A methionine just ahead of the terminal glycine pair marks this site on ThiS, a bacterial thiamine biosynthesis protein. Beside that tail lie a hydrophobic strand surface and a basic rim.

Target sequence: METVSVNGNIIEWTEGMTVRDVLNVMKYTFKLLIVDVNGEHVKRDQYDTYKVPKNSEVNVIHLMSGG

Starting antibody Fv: VH: QVQLPESGPRLVKPSETLSLTCSVSGESDPNSVTLFTWIRQHPGKGLEWIGNIDEYGDTDYSPSLKTRLTISIDTSKNQFYLRLNSATAADTAVYYCARRDEKYNHRTGRIEYTTVWGQGTTVTVSS VL: DIVMTQSPLSLPVTPGEPASISCRSSQSLLNVDGNNNLDWYLQKPGQSPQLLIYLASNRASGVPDRFSGSGSGTYFTLKISRVEAEDVGVYYCMQTLETPWTFGQGTKVEIK

In silico complex, binder last:
Amino acid sequence: METVSVNGNIIEWTEGMTVRDVLNVMKYTFKLLIVDVNGEHVKRDQYDTYKVPKNSEVNVIHLMSGG
Amino acid sequence: QVQLPESGPRLVKPSETLSLTCSVSGESDPNSVTLFTWIRQHPGKGLEWIGNIDEYGDTDYSPSLKTRLTISIDTSKNQFYLRLNSATAADTAVYYCARRDEKYNHRTGRIEYTTVWGQGTTVTVSS
Amino acid sequence: DIVMTQSPLSLPVTPGEPASISCRSSQSLLNVDGNNNLDWYLQKPGQSPQLLIYLASNRASGVPDRFSGSGSGTYFTLKISRVEAEDVGVYYCMQTLETPWTFGQGTKVEIK
């Protein structure tokens, strides 16, 4: 099974998986995030097109709560 | 260096709209997430948060001002704006804009950030 | 809303002495990412506020090392190891964990 690490949590990787897919699997619906894939910042306008490599380390930082 | 001059009319009549522009200069870091903020300070008083807007136009407003408040951004001009409708004397204050940049340092696992405030502009609401 | 309470509200100091300002929040400021979303600002007379400490304990760029921040959860402290005359002004804590962002009332530091 091929995987991706998200904030230290292991999820299954699938071919063509995007940052948006990762956020959806993790249920990260926060308004303002920093997303880092293997040291690269992924902007919000890239979430739907940025393909996450297998065995990647993804870090999702929540900047604030509320709203 | 980032600079944030505020501009707009300094005298506003009651019931009119208070309107300010914040002009942002300096290079943005494409690896940062940026948030723009309006804050005010009433004469002789402390600081009061008005609202935020991000670089995508998403806003959060102070509940006490929300019904009168609009914050907007024009990224092509590097400007963001404050409109406060139906001004009263209670809106007399120094108005500040601010820019907050945050980024994740992958090597250290830490968030790094900077914030820069404008010099402030005094708005008086008076007949 | 998260209420921020500073103590003391007025702090007369002698240059060369240490100073300490506390800030309490009505809720924990610990974020899910492990940071405390608490900043300290100094507003010198006639100036806009300037950032001193972010995320409870990190000094902002250009801030002298005599300034330090500590604390977690609901109680935070700003310390000045040796006060200088240029340190006078009003110090504010601010939480950024959730909107509305809220400030402490301010602590006026002045030379006695």

All structures and effects here come from computation, not experiment. Binder residues carry H: or L: for the heavy or light chain and are numbered sequentially; target residues have no prefix.

## Mutant 1: H:His106

With H:p.His106Arg, the binder's predicted hold on the target loosens. In CDR-H3, the histidine hydrogen-bonds to Asp36 and rests against Gly39. Arginine keeps only the Gly39 contact despite its complementary charge, so the lost bond may explain the decline. The starting design remains the current lead.

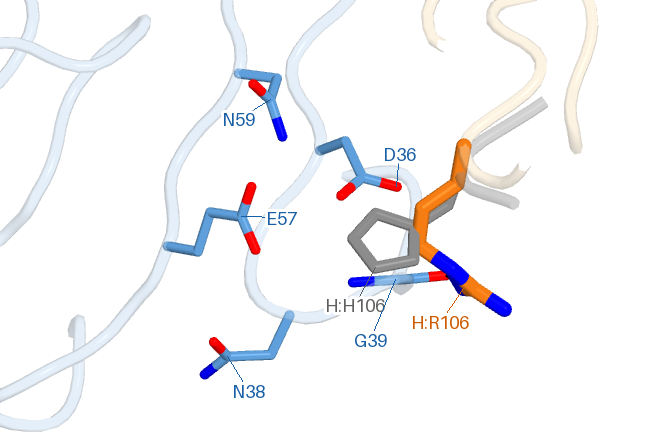
H:p.His106Arg near Asp36 and Gly39, with the old side chain gray, the new one orange and target residues blue. The close-ups each come from a single predicted structure, whose polar contacts are dashed; the discussion ignores those that don't recur across predictions.

## Mutant 2: the heavy-chain loops

If H:p.Val33Arg + H:p.Tyr56Thr + H:p.His106Ser is introduced, binding is expected to weaken sharply. In the current lead, H:Val33 meets Leu32, Ile34 and Leu63, H:Tyr56 engages Arg44, and H:His106 bonds to Asp36. The mutant cannot be placed reliably, so its contacts are unknown. A charge against hydrophobic residues could be costly, but no substitution can be blamed individually. None is kept.

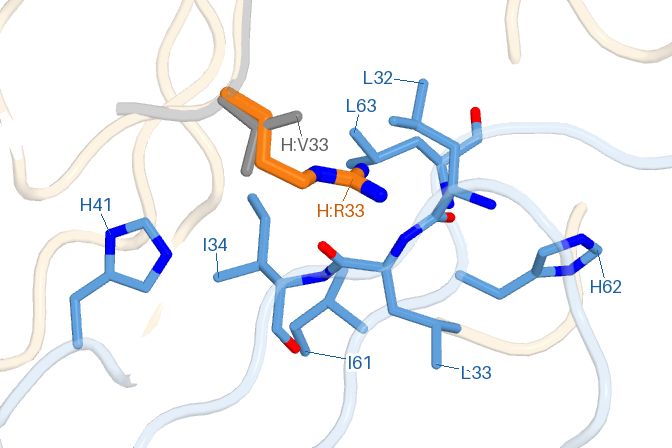
H:p.Val33Arg, overlaid on the earlier design's pose, near Leu32, Ile34 and Leu63.

## Mutant 3: L:Asn35

With L:p.Asn35Arg applied, predicted binding is enhanced. This CDR-L1 asparagine has no consistent partner, whereas arginine reaches Ile61, probably with the aliphatic part of its side chain. Elsewhere, H:Asp58 gains a salt bridge to Lys31, L:Leu97 settles against Ser65, and H:Val33 leaves Leu32. This becomes the current lead.

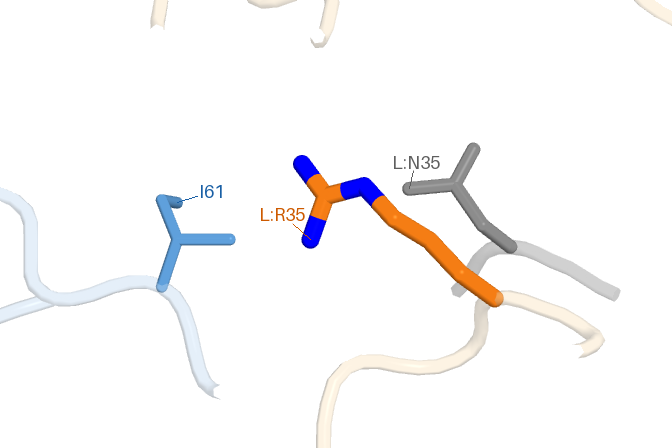
L:p.Asn35Arg beside Ile61.

## Mutant 4: H:Glu102

By the model's reckoning, H:p.Glu102Tyr gives a far stronger binder than the current lead. Both CDR-H3 side chains lie against Leu63, but an aromatic ring plausibly suits that nonpolar neighbor better than a carboxylate, which is costly to shield from water. H:Pro30 loses a backbone hydrogen bond to Lys43. The substitution is carried forward.

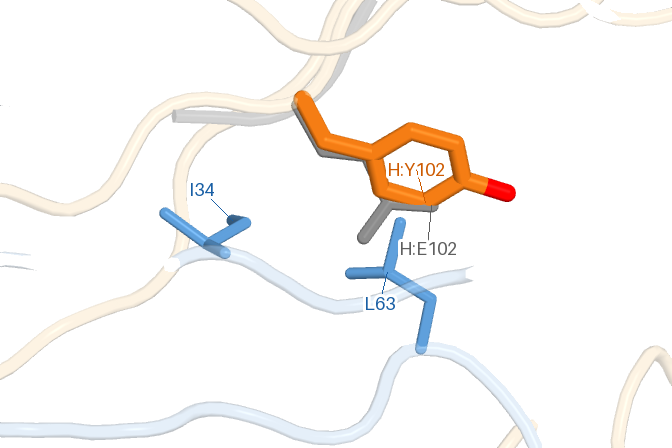
H:p.Glu102Tyr beside Ile34 and Leu63.

## Mutant 5: H:Asn31

With H:p.Asn31Ser, the modelled hold is essentially unchanged. This CDR-H1 position bonds to His41 through its backbone, which serine does equally well. H:His106 picks up a contact with Asn38, but the current lead stands.

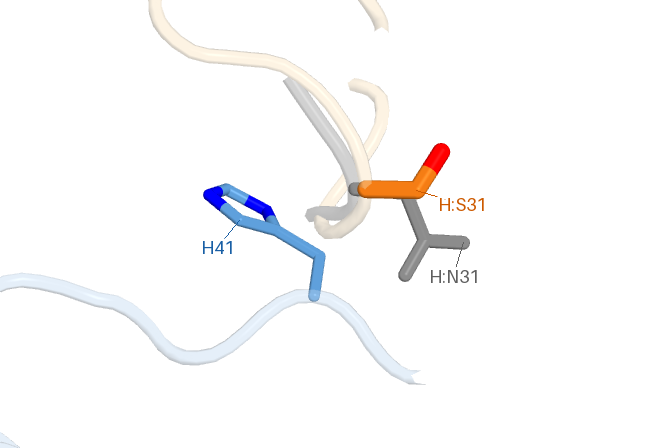
H:p.Asn31Ser beside His41.

## Mutant 6: H:Pro30

If H:p.Pro30Glu is introduced, binding is predicted to stay about the same. The CDR-H1 proline only grazes His41 and Lys43. Glutamate makes a backbone hydrogen bond to His41, yet its charge finds no steady partner. Proline stays.

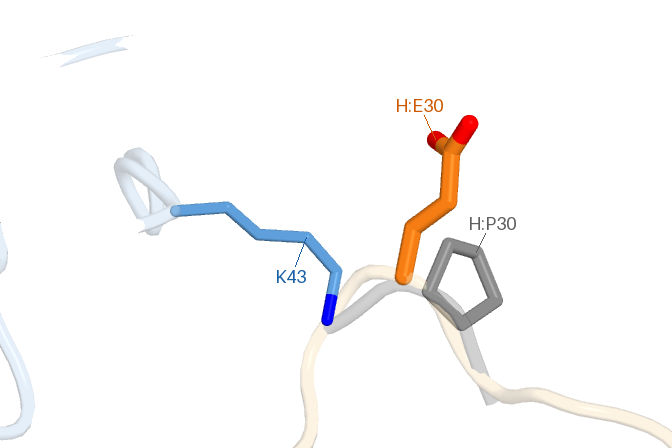
H:p.Pro30Glu near Lys43.

## Mutant 7: L:Asn37

With L:p.Asn37His applied, computed binding is maintained. Histidine preserves the CDR-L1 hydrogen bond to the Leu63 backbone and adds packing there. Meanwhile, L:Asp33 loses its contacts with His62 and L:Asn31 bonds to that residue's backbone. Gains and losses may cancel, and the substitution is dropped.

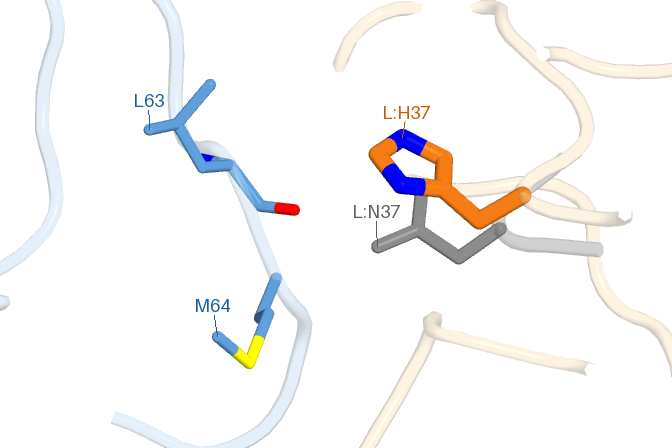
L:p.Asn37His beside Leu63 and Met64.

## Mutant 8: CDR-H1 and CDR-H3

The model makes H:p.Ser32Thr + H:p.Tyr102Leu + H:p.Tyr104Ser a far weaker binder than the current lead. H:Thr32 remains peripheral, and H:Leu102 keeps Leu63 while adding Ile34. H:Tyr104 spans Ile34, Asp36, Asn59 and Ile61, which serine scarcely reaches. Losing that broad cover is a likely cause, though it is not tested alone. The set is discarded.

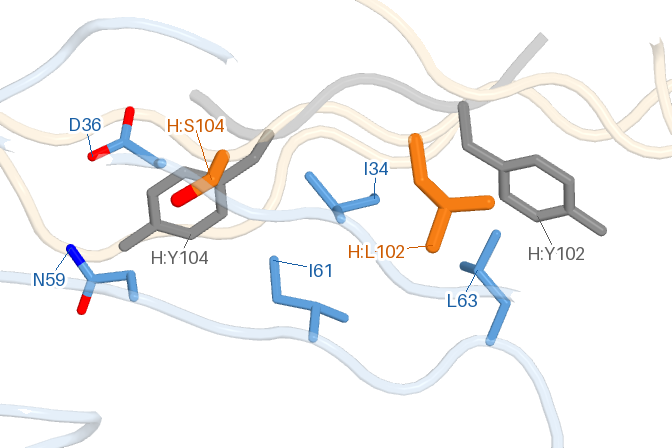
H:p.Tyr104Ser + H:p.Tyr102Leu with Ile34, Asp36, Asn59, Ile61 and Leu63.

## Mutant 9: H:Asp54

With H:p.Asp54Gln, the predicted hold is about the same. In CDR-H2, a salt bridge to Arg44 becomes a hydrogen bond, and H:Glu55 loses its bridge to Lys43. New packing between the glutamine and Leu32 may compensate. Aspartate is retained.

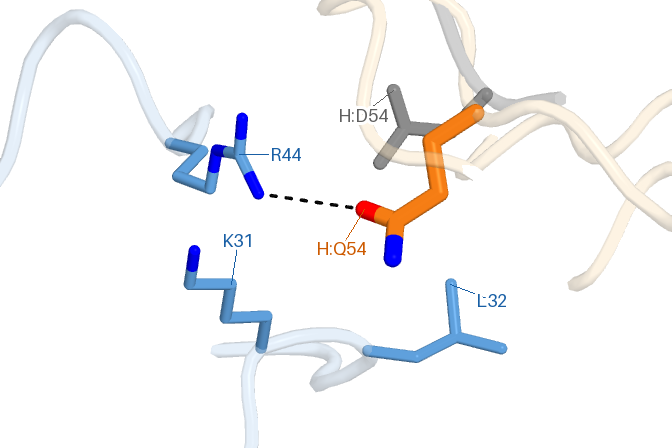
H:p.Asp54Gln among Lys31, Leu32 and Arg44.

## Mutant 10: CDR-H3 and CDR-L3

If H:p.Ile111Leu + H:p.Thr115Val + L:p.Leu97Phe is introduced, binding is expected to improve. H:Leu111 keeps Ile61 and also reaches Leu63, while H:Val115, like the threonine, has no stable target contact. L:Phe97 preserves both packing and a backbone-to-backbone bond with Ser65. Nearby, L:Asn31 gains bonds to the His62 and Met64 backbones and touches Ser65. A closer fit around the tail may explain the gain, but credit belongs to the set, which enters the current lead whole.

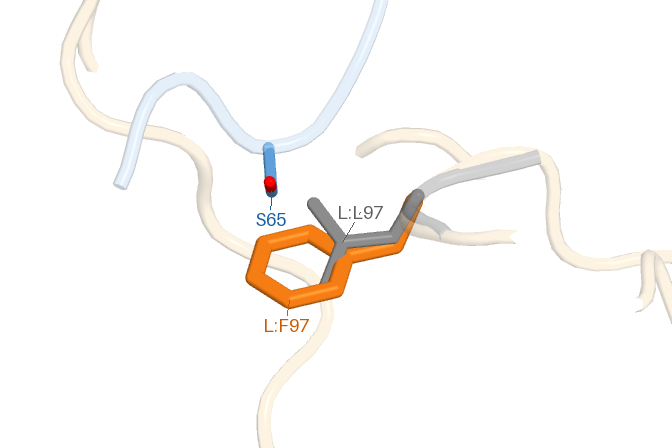
L:p.Leu97Phe beside Ser65.

## Mutant 11: H:Leu35

With H:p.Leu35Arg applied, predicted binding is greatly reduced. This CDR-H1 position trades nonpolar contact with Leu32 for a hydrogen bond to Ser65. Other binder residues take up Leu32, but the H:Asp54 bridge to Arg44 disappears, as do the contacts of H:Tyr56 with Asp45 and H:Tyr104 with Ile34. A long, charged side chain seems to disrupt the surrounding fit. Leucine stays.

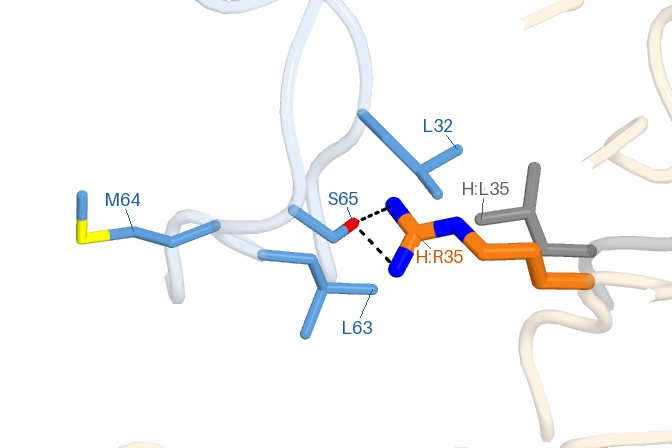
H:p.Leu35Arg among Leu32, Leu63, Met64 and Ser65.

## Mutant 12: H:Val33

By the model's reckoning, the H:p.Val33Ile mutant binds about as well as the current lead. The larger CDR-H1 side chain keeps Ile34 and exchanges Leu63 for His41. H:His106 gains a bond to Asp36 while H:Pro30 loses one to His41. The trade appears even and is not adopted.

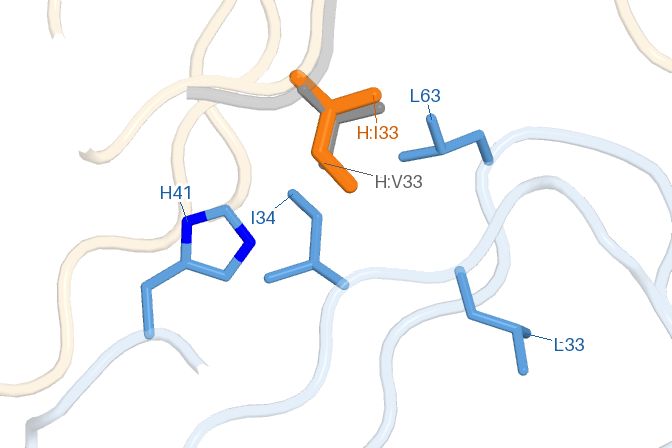
H:p.Val33Ile near Ile34, His41 and Leu63.

## Mutant 13: H:Asp58

With H:p.Asp58Ser, the computed hold hardly changes. The CDR-H2 aspartate lies against Lys31 and pairs with Arg44; serine simply hydrogen-bonds to Lys31. The salt bridge may be dispensable because H:Asp54 also engages Arg44. The current lead stands.

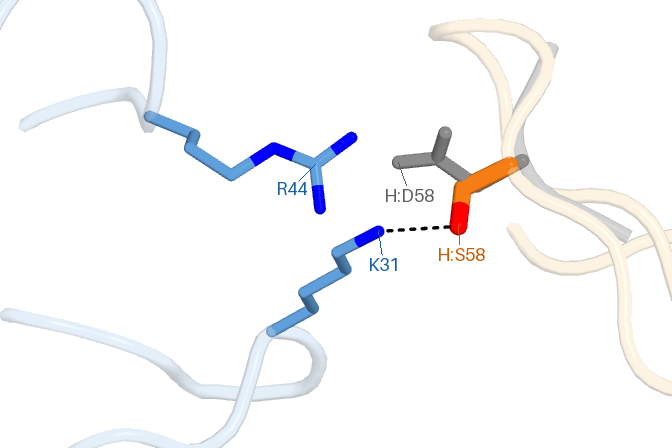
H:p.Asp58Ser near Lys31 and Arg44.

## Mutant 14: CDR-H3 and CDR-L1

If H:p.Tyr104Leu + H:p.His106Arg + L:p.Arg35Asn is introduced, binding is predicted to weaken. H:Leu104 keeps Ile34, Asp36 and Ile61 but loses Asn59, and H:Arg106 draws away from Gly39. Both L:Arg35 and L:Asn35 only brush Ile61. Earlier single substitutions favor H:His106 and L:Arg35, so the decline cannot be pinned on losing the tyrosine. Nothing is carried forward.

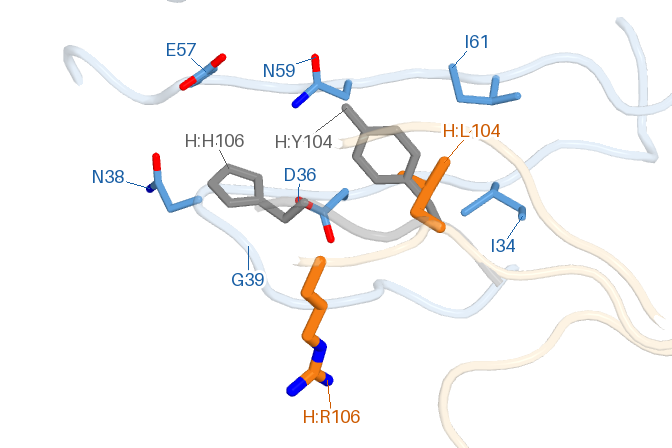
H:p.Tyr104Leu + H:p.His106Arg with Ile34, Asp36, Gly39, Asn59 and Ile61.

## Mutant 15: H:Asp29

With H:p.Asp29Ser applied, modelled binding is maintained. The CDR-H1 aspartate makes only glancing contact with Lys43, and serine has no steady partner, so there is apparently little to lose. Aspartate stays.

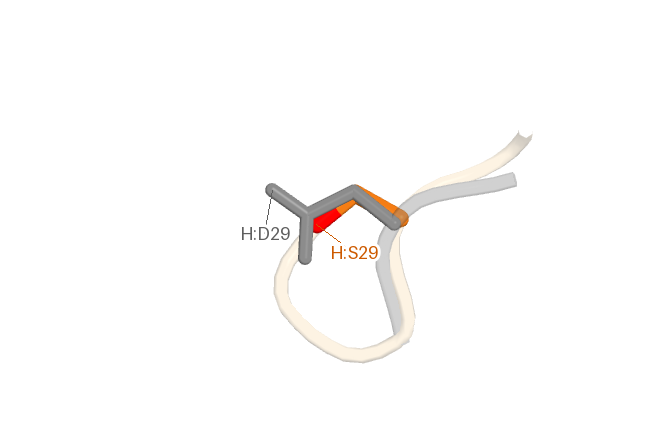
H:p.Asp29Ser, with no target residue close enough to draw.

## Mutant 16: H:Asp58 again

The model rates H:p.Asp58Glu about level with the current lead. Glutamate still lies against Lys31 and moves its salt bridge there from Arg44, while H:His106 bonds to Asp36. Either basic partner seems to serve. The substitution is not kept.

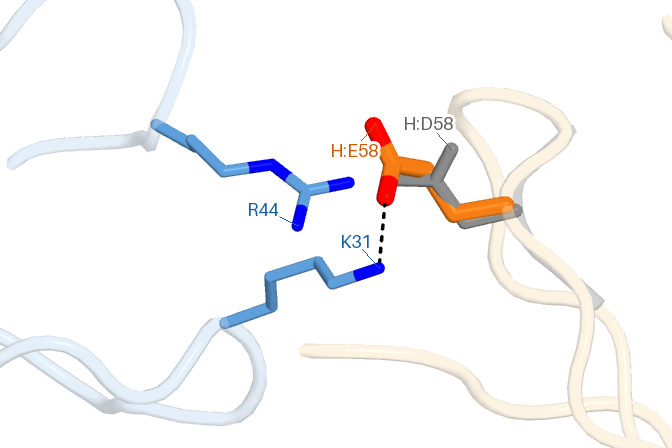
H:p.Asp58Glu near Lys31 and Arg44.

## Mutant 17: H:Val33 again

With H:p.Val33Glu, the predicted hold is roughly unchanged. Glutamate keeps Ile34, leaves Leu63, and both touches and hydrogen-bonds to His41. H:Pro30 and H:Asn31 lose their bonds to His41, and H:Leu35 leaves Leu32, while H:Tyr56 bonds to the Arg44 backbone and H:His106 to Asp36. Access to polar His41 may explain why an acid is tolerated. Valine is retained.

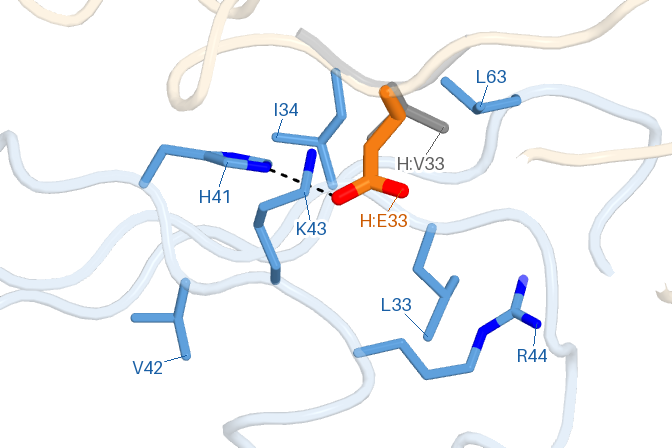
H:p.Val33Glu near Ile34, His41 and Leu63.

## The resulting design

The best design overall is mutant 10, predicted to bind far better than the start, with a confidently modelled interface. It carries H:p.Glu102Tyr + H:p.Ile111Leu + H:p.Thr115Val + L:p.Asn35Arg + L:p.Leu97Phe.

Final sequence: VH: QVQLPESGPRLVKPSETLSLTCSVSGESDPNSVTLFTWIRQHPGKGLEWIGNIDEYGDTDYSPSLKTRLTISIDTSKNQFYLRLNSATAADTAVYYCARRDYKYNHRTGRLEYTVVWGQGTTVTVSS VL: DIVMTQSPLSLPVTPGEPASISCRSSQSLLNVDGRNNLDWYLQKPGQSPQLLIYLASNRASGVPDRFSGSGSGTYFTLKISRVEAEDVGVYYCMQTFETPWTFGQGTKVEIK

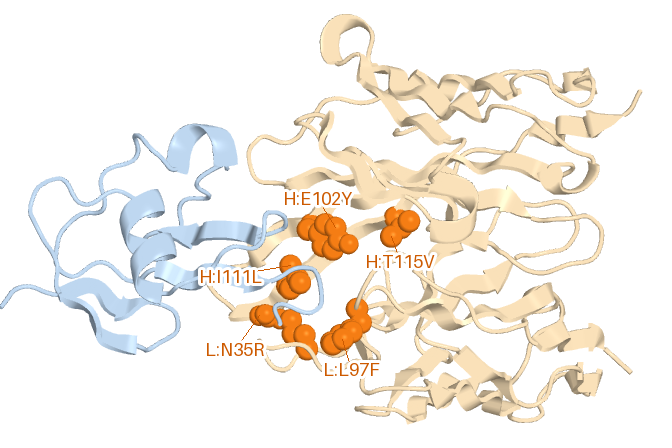
The final complex, with the target pale blue, the binder pale orange and side chains that differ from the start as orange spheres.

The predictions favor aromatic and aliphatic cover over Ile34, Ile61 and Leu63. H:Tyr102 has the clearest support, while the evidence for H:Tyr104 and H:Leu111 comes from combined substitutions. They also favor nonpolar H:Leu35 against Leu32, the long L:Arg35 near Ile61, and H:His106 near Asp36 and Gly39.

Along the tail, the modelled interface uses the polar side chains of L:Asn31, L:Asp33 and L:Asn37 to bond to the target backbone, with L:Phe97 against Ser65 and L:Trp101 against Met64. The basic rim is more permissive: H:Asp54 and H:Asp58 each tolerate a neutral hydrogen-bonding replacement, without predicted gain.

The predictions argue against arginine in place of H:Leu35 or H:His106, glutamate in place of H:Tyr102 and, less certainly, a small side chain in place of H:Tyr104.